# Fitting a minibinder to a penicillinase repressor

This site poses a problem of mixed chemistry. Its helices display leucines, valines and aromatic rings among glutamines and charged side chains, so a binder must cover greasy surface without stranding polar groups away from water.

The target is a penicillinase repressor from Pirellulaceae, possibly just one domain of it: MENLTPAELSLLRELWKRESASIRDLSEAIYASSTDSKTAAVSKLLQRMTAKGFVVCRRDDRPHLYVAAMSEQEYVQRQLQGLADQHCDGKLAPLATTLVQTKGFNQRQRRQLRDLIHRLWPDEADEGKGGDNDD

The starting binder has 64 residues and three helices: MSKKKRKKIAKALIKLAKRLEDGGRDIFELLKLIIKEFAKKGDEEAYEVYRIVYYFINDDDDDD

Predicted structure:
Amino acid sequence: MENLTPAELSLLRELWKRESASIRDLSEAIYASSTDSKTAAVSKLLQRMTAKGFVVCRRDDRPHLYVAAMSEQEYVQRQLQGLADQHCDGKLAPLATTLVQTKGFNQRQRRQLRDLIHRLWPDEADEGKGGDNDD
Amino acid sequence: MSKKKRKKIAKALIKLAKRLEDGGRDIFELLKLIIKEFAKKGDEEAYEVYRIVYYFINDDDDDD
């Protein structure tokens, strides 16, 4: 899967924020202008991103609108899987191990992780002894 | 996993997080995404991730 340049990623982010956008909208968002030179630059970036499979042009609308070919979550997941493929024999668990060891999380972040784990694995997080009463 | 390999992975993850910062993604958000993906799988690797995160989170709560 081909990577995006910083400029291309900036455009993809704008598309995730907007659902869709014209070249003029994107030029104003990125460059605070929509001169012919700025819109031509955006058009060239979008052409490259389309060729890479990150963007689709909807030609039924006037002006033509561009949309992201994948969600931000899907993009990030693909990036993470790529790192796992390159470094971890395709396994994501070493990435999780590395992340928890790389950055000290504050108490708020730790509580959010506990809540997330409890929501996703409720049977594992439940330490109650509801079935083993005072028999 | 060796210390050299762990440092290489950490550098790659930090670089990815920096590229995503404008979208509100950082290392913490990447960890949450990994956890969510493993919960969907429900396999033995998912349980390994659960245990790693569970013990790490709770290890620092024993300051009492």

All structures and outcomes here are computed, not measured. Each mutant is compared with the working design, the best so far, and its swaps are dropped unless it takes over that role. Swaps are always in the binder, and the residues they contact are the target's.

## 1. What do I27M and N58Q do?

Binder Ile27 rests against Leu99, Lys103 and Phe105, while binder Asn58 hydrogen-bonds to Arg114. The mutant ranks about level with the start. Met27 keeps only Leu99 and Gln58 just grazes Arg114, suggesting that the lost contacts are dispensable.

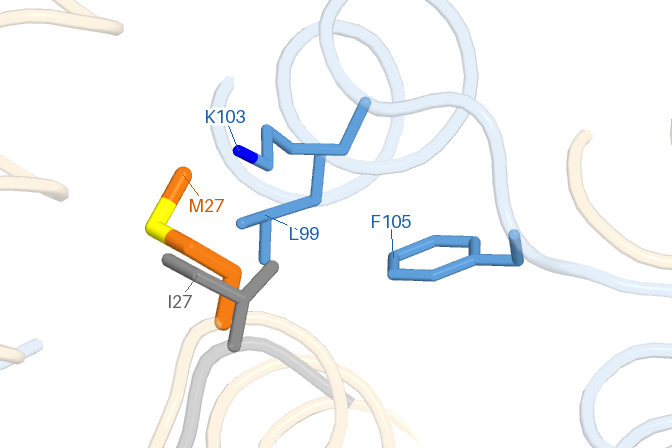
I27M near Leu99, Lys103 and Phe105, with the old side chain gray, the new one orange and target residues blue. The close-ups each come from a single predicted structure, whose polar contacts are dashed; a bond that most other predictions lack is treated as absent in the text.

## 2. How do G23P, I35Y and E37D fare?

Gly23, in a binder loop, hardly reaches the target. On helix 2, Ile35 contacts Leu116 and Trp121, and Glu37 hydrogen-bonds to Gln77. This mutant scores below the working design. Its placement on the target is too uncertain to reveal contacts or single out a cause.

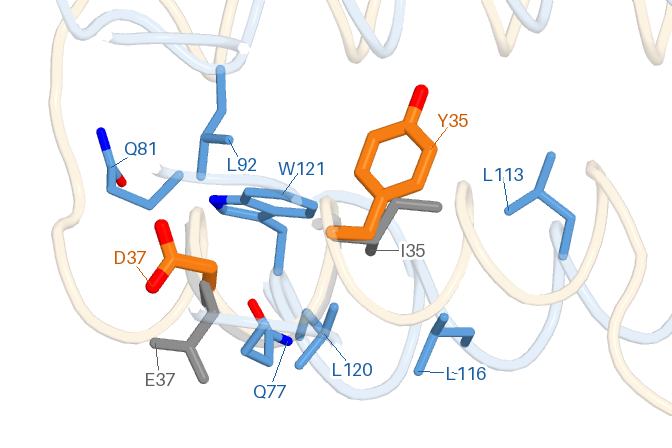
I35Y and E37D with target Gln77, Leu116 and Trp121.

## 3. What comes of A10M and I57V?

Binder Ala10 only brushes Thr98 and Thr102, while Ile57 lies against Arg110, Leu113 and Arg114. Predicted affinity rises, making this the working design. Met10 reaches both threonines and Leu99, and Val57 keeps its neighbors while adding a backbone hydrogen bond to Arg114. Methionine plausibly fills empty space, though either swap could be responsible.

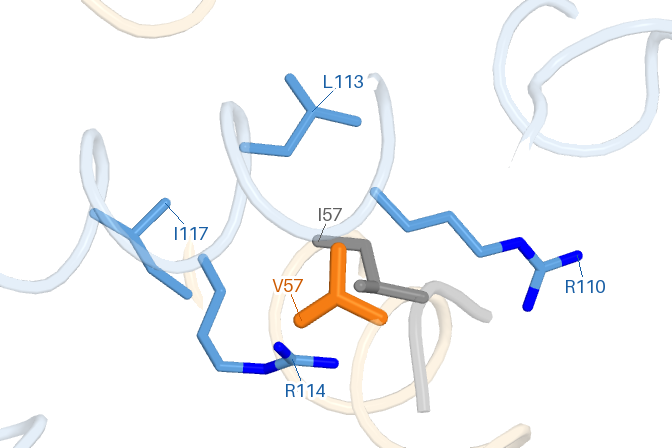
I57V beside target Arg110, Leu113 and Arg114.

## 4. What about F28W, F38A and Y50R?

Binder Phe28 touches Phe105, Gln109, Gln112 and Leu113, and Phe38 touches Leu92. Tyr50 meets Ile117, Trp121 and Glu124, with hydrogen bonds to nearby target backbone. The mutant ranks higher and becomes the working design.

Trp28 keeps the same partners, Ala38 nearly lets go of Leu92, and Arg50 stays with Trp121 and Glu124. A larger ring or a positive charge near the glutamate might help, but the contacts offer no clear explanation.

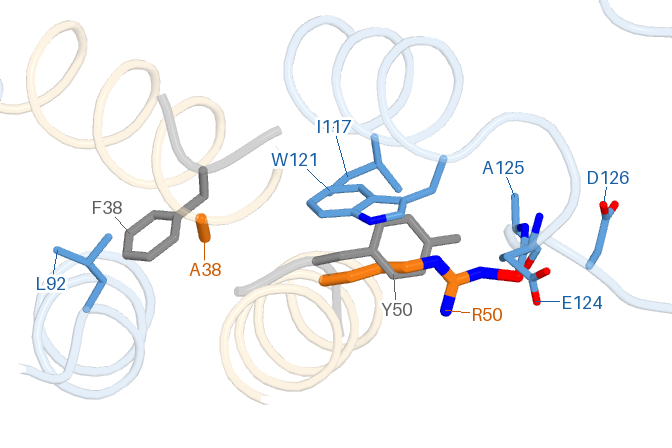
Y50R and F38A with target Leu92, Trp121 and Glu124.

## 5. Glutamate or methionine in E37M?

Binder Glu37 leans on Gln77 and hydrogen-bonds to it. The mutant scores above the working design and replaces it. Met37 gives up the bond but touches Gln77, Leu80, Gln81 and Leu92, while binder Leu33 gains Gln77 and Leu80. A flexible, nonpolar chain probably suits these leucines better than a carboxylate does.

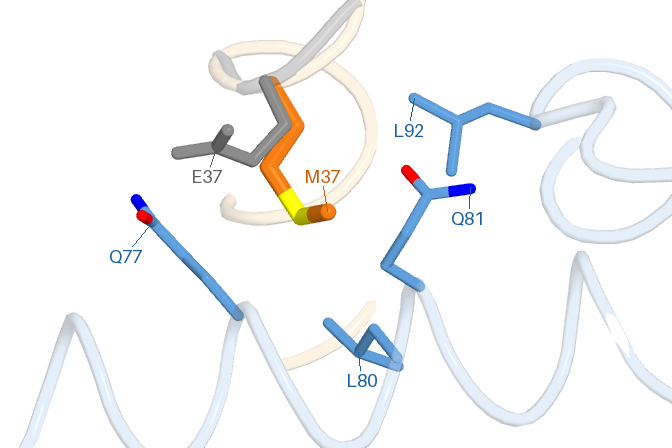
E37M among target Gln77, Leu80, Gln81 and Leu92.

## 6. Does branching matter in I9L?

On helix 1, Ile9 sits against the target's His87, Cys88 and Thr98. The ranking is essentially unchanged. Leu9 trades Thr98 for Leu95, apparently an even exchange of packing.

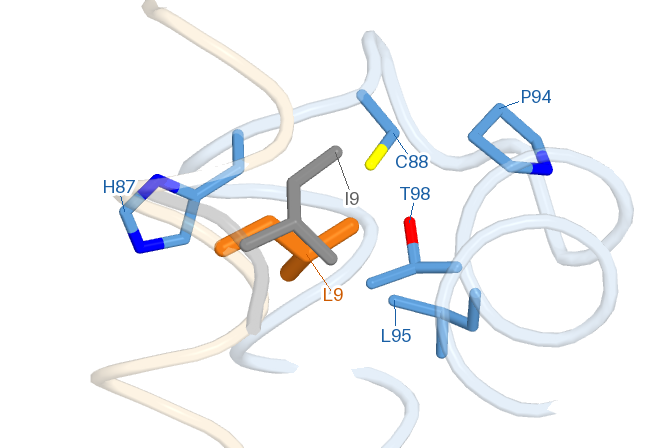
I9L near target His87, Cys88, Leu95 and Thr98.

## 7. Where do A12L and R25Q lead?

Binder Ala12 touches Leu83, and loop residue Arg25 contacts Val76 and forms a salt bridge with Glu72. Predicted affinity holds steady. Leu12 adds His87, while Gln25 has no lasting contact. The effects may cancel, or both may be small.

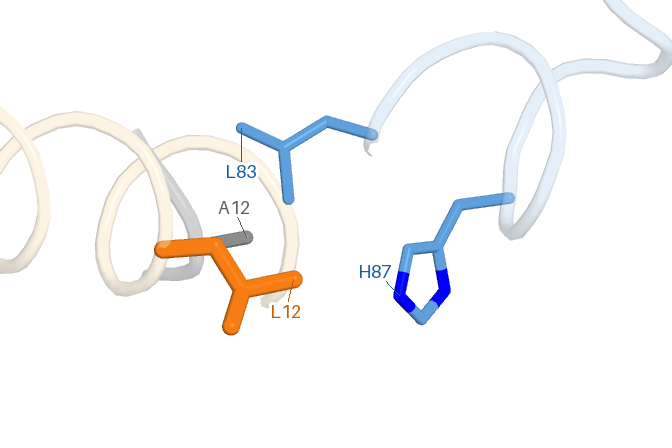
A12L beside target Leu83 and His87.

## 8. What follows from K15N and A39I?

Binder Lys15 has no regular partner, and Ala39 nestles against Leu120 and Trp121. The mutant ranks far lower. Asn15 stays free and Ile39 keeps both neighbors, but binder Lys36 loses Leu116 and Arg50 loses Ile117. Isoleucine may crowd a tight spot, although asparagine, a poor helix former, could also hurt.

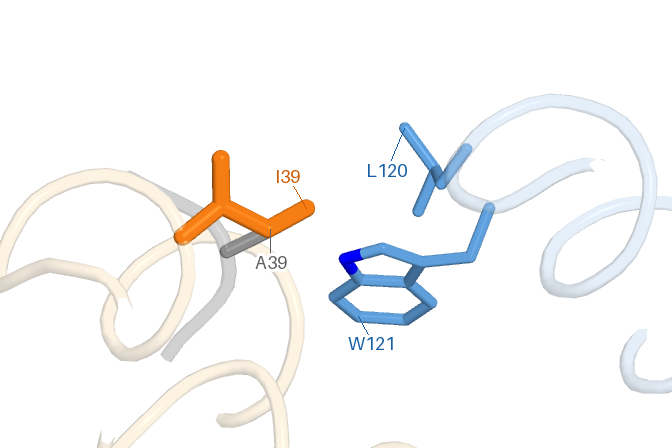
A39I against target Leu120 and Trp121.

## 9. How do K32M and R50K compare?

Binder Lys32 lies on Leu116, and Arg50 on Ile117, Trp121 and Glu124. Predicted affinity falls. Both replacements keep these partners, and Lys50 even adds a salt bridge to Glu124. Binder Phe56 loses Leu113, but the contacts do not clearly account for the drop.

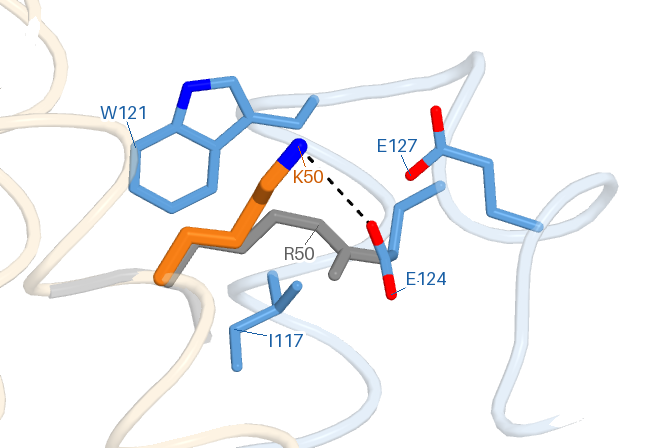
R50K near target Ile117, Trp121 and Glu124.

## 10. What happens with M37Q and F56L?

Binder Met37 spans Gln77, Leu80, Gln81 and Leu92, while Phe56 covers Val100, Phe105, Arg110 and Leu113. The pair scores below the working design. Gln37 hydrogen-bonds to the backbone of Gln77 but loses Leu80 and Gln81, and Leu56 retains only Val100. Thinner packing at either site could explain it.

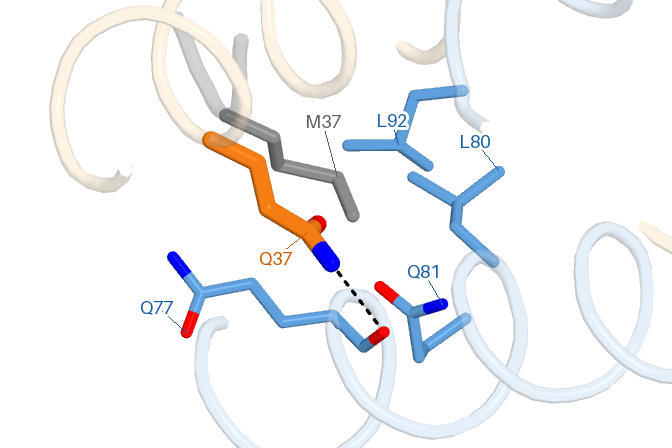
M37Q among target Gln77, Leu80, Gln81 and Leu92.

## 11. What is the effect of K5Q and M10I?

Binder Lys5 hydrogen-bonds to the backbone of His87, and Met10 touches Thr98, Leu99, Thr102 and Lys103. The mutant ranks much the same. Gln5 preserves the bond and Ile10 loses only Leu99, so both seem adequate substitutes.

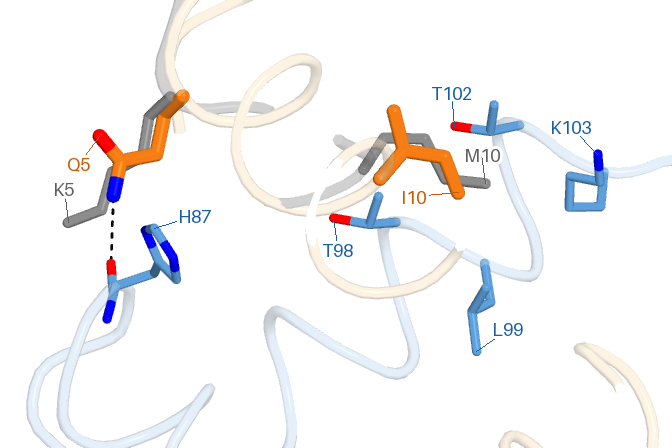
M10I and K5Q with target His87, Thr98, Leu99 and Thr102.

## 12. Leucine or glutamate in L16E?

Binder Leu16 contacts Gln79, Leu80 and Leu83. With this swap, predicted affinity falls. Glu16 keeps Gln79 but leaves both leucines, probably because they offer its charge nothing in exchange for lost water.

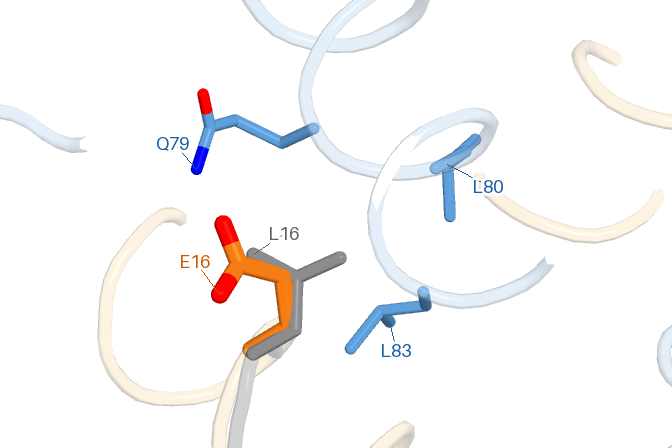
L16E beside target Gln79, Leu80 and Leu83.

## 13. What do L31F and F56Y change?

Binder Leu31 and Phe56 share Val100, Phe105 and Leu113, with the first also touching Leu99 and the second Arg110. The mutant ranks higher and becomes the working design.

Phe31 adds Ala96. Tyr56 keeps its packing and gains hydrogen bonds to Arg110 and the backbone of Phe105. Fuller nonpolar contact and a well-placed hydroxyl are both plausible contributors.

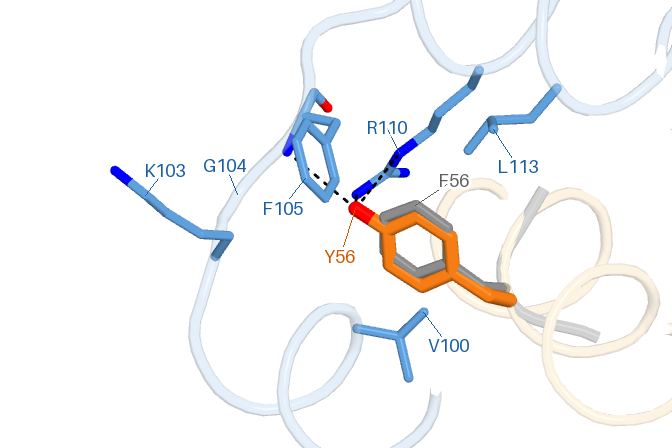
F56Y with target Val100, Phe105, Arg110 and Leu113.

## 14. How do M1A and L20M play out?

Binder Met1 touches Pro94 and Thr97, and Leu20 touches Tyr75 and Val76. Predicted affinity hardly moves. Ala1 loses its hold, while Met20 extends to the target's Leu9, Trp16 and Glu72. One change may offset the other.

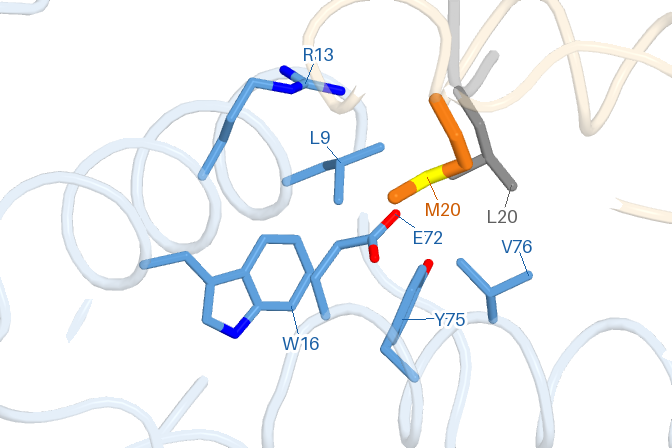
L20M near target Leu9, Trp16, Tyr75 and Val76.

## 15. What results from F31D and D60S?

Binder Phe31 sits among Ala96, Leu99, Val100, Phe105 and Leu113, and Asp60 forms a salt bridge with Arg110. The mutant scores far below the working design. Asp31 retains only Leu99 and Phe105, Ser60 loses the bridge, and binder Ile52 sheds much of its packing. A charge in this greasy pocket is the likeliest cause, though the lost bridge may contribute.

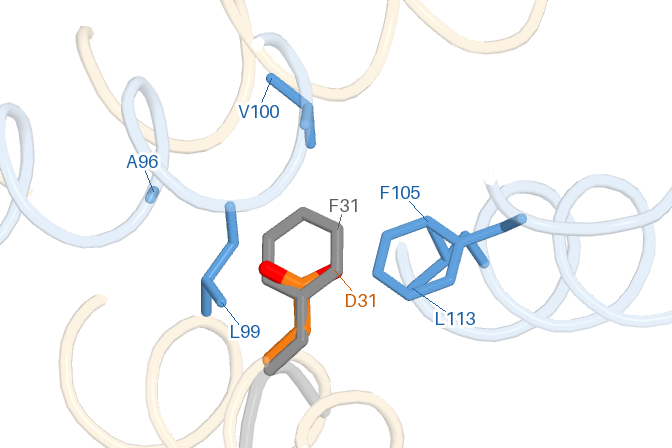
F31D among target Ala96, Leu99, Val100, Phe105 and Leu113.

## 16. Does length matter in E45D?

Binder Glu45 rests on Lys91 and Leu92, hydrogen-bonding to the latter's backbone. The ranking stays about where it was. Asp45 keeps these contacts and also bonds to the backbone of Ala93, so either acid appears to reach.

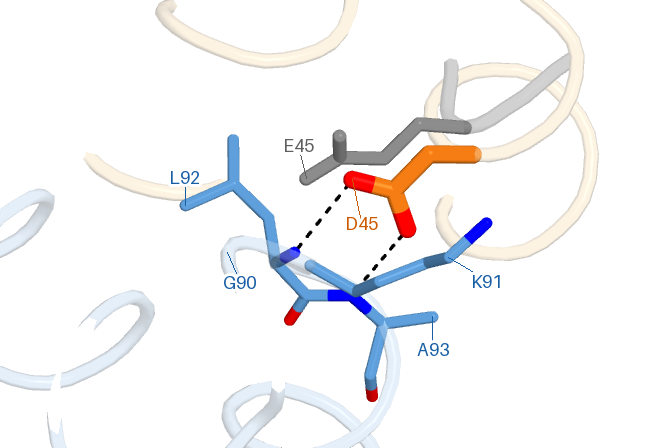
E45D beside target Lys91, Leu92 and Ala93.

## 17. Does size matter in I9V?

Binder Ile9 again starts against His87, Cys88 and Thr98. The mutant scores on a par with the working design. Val9 loses Cys88, and together with the leucine result this suggests some freedom in aliphatic shape here.

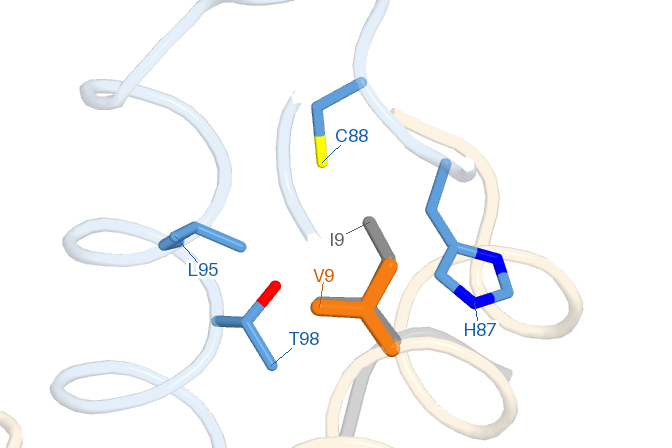
I9V near target His87, Cys88 and Thr98.

## What does this target want?

The best design is mutant 13, which carries A10M, F28W, L31F, E37M, F38A, Y50R, F56Y and I57V. It ranks far above the start, with a confidently predicted interface.

Its sequence is: MSKKKRKKIMKALIKLAKRLEDGGRDIWELFKLIIKMAAKKGDEEAYEVRRIVYYYVNDDDDDD

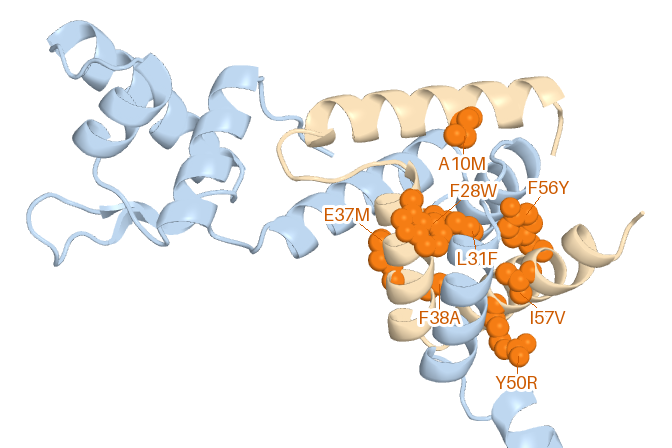
The final complex, with the target pale blue, the binder pale orange and side chains that differ from the start as orange spheres.

The predictions favor nonpolar cover for the target's leucines. The clearest evidence comes from single swaps, where binder Met37 and Leu16 each outrank glutamate beside Leu80. Grouped swaps support aromatic rings at binder positions 28, 31 and 56 around the target's Phe105 and Leu113, with tyrosine at 56 also serving polar partners. They likewise point to a sizable nonpolar residue at 10, a small one at 39, arginine at 50 and an acid at 60.

Binder position 9 accepts isoleucine, leucine or valine, and 45 takes either acid. The predictions argue against acids at 16, 31 and 37, and probably against bulk at 39. They also warn against judging a swap by its polar bonds alone, since mutants that gain one can still rank lower.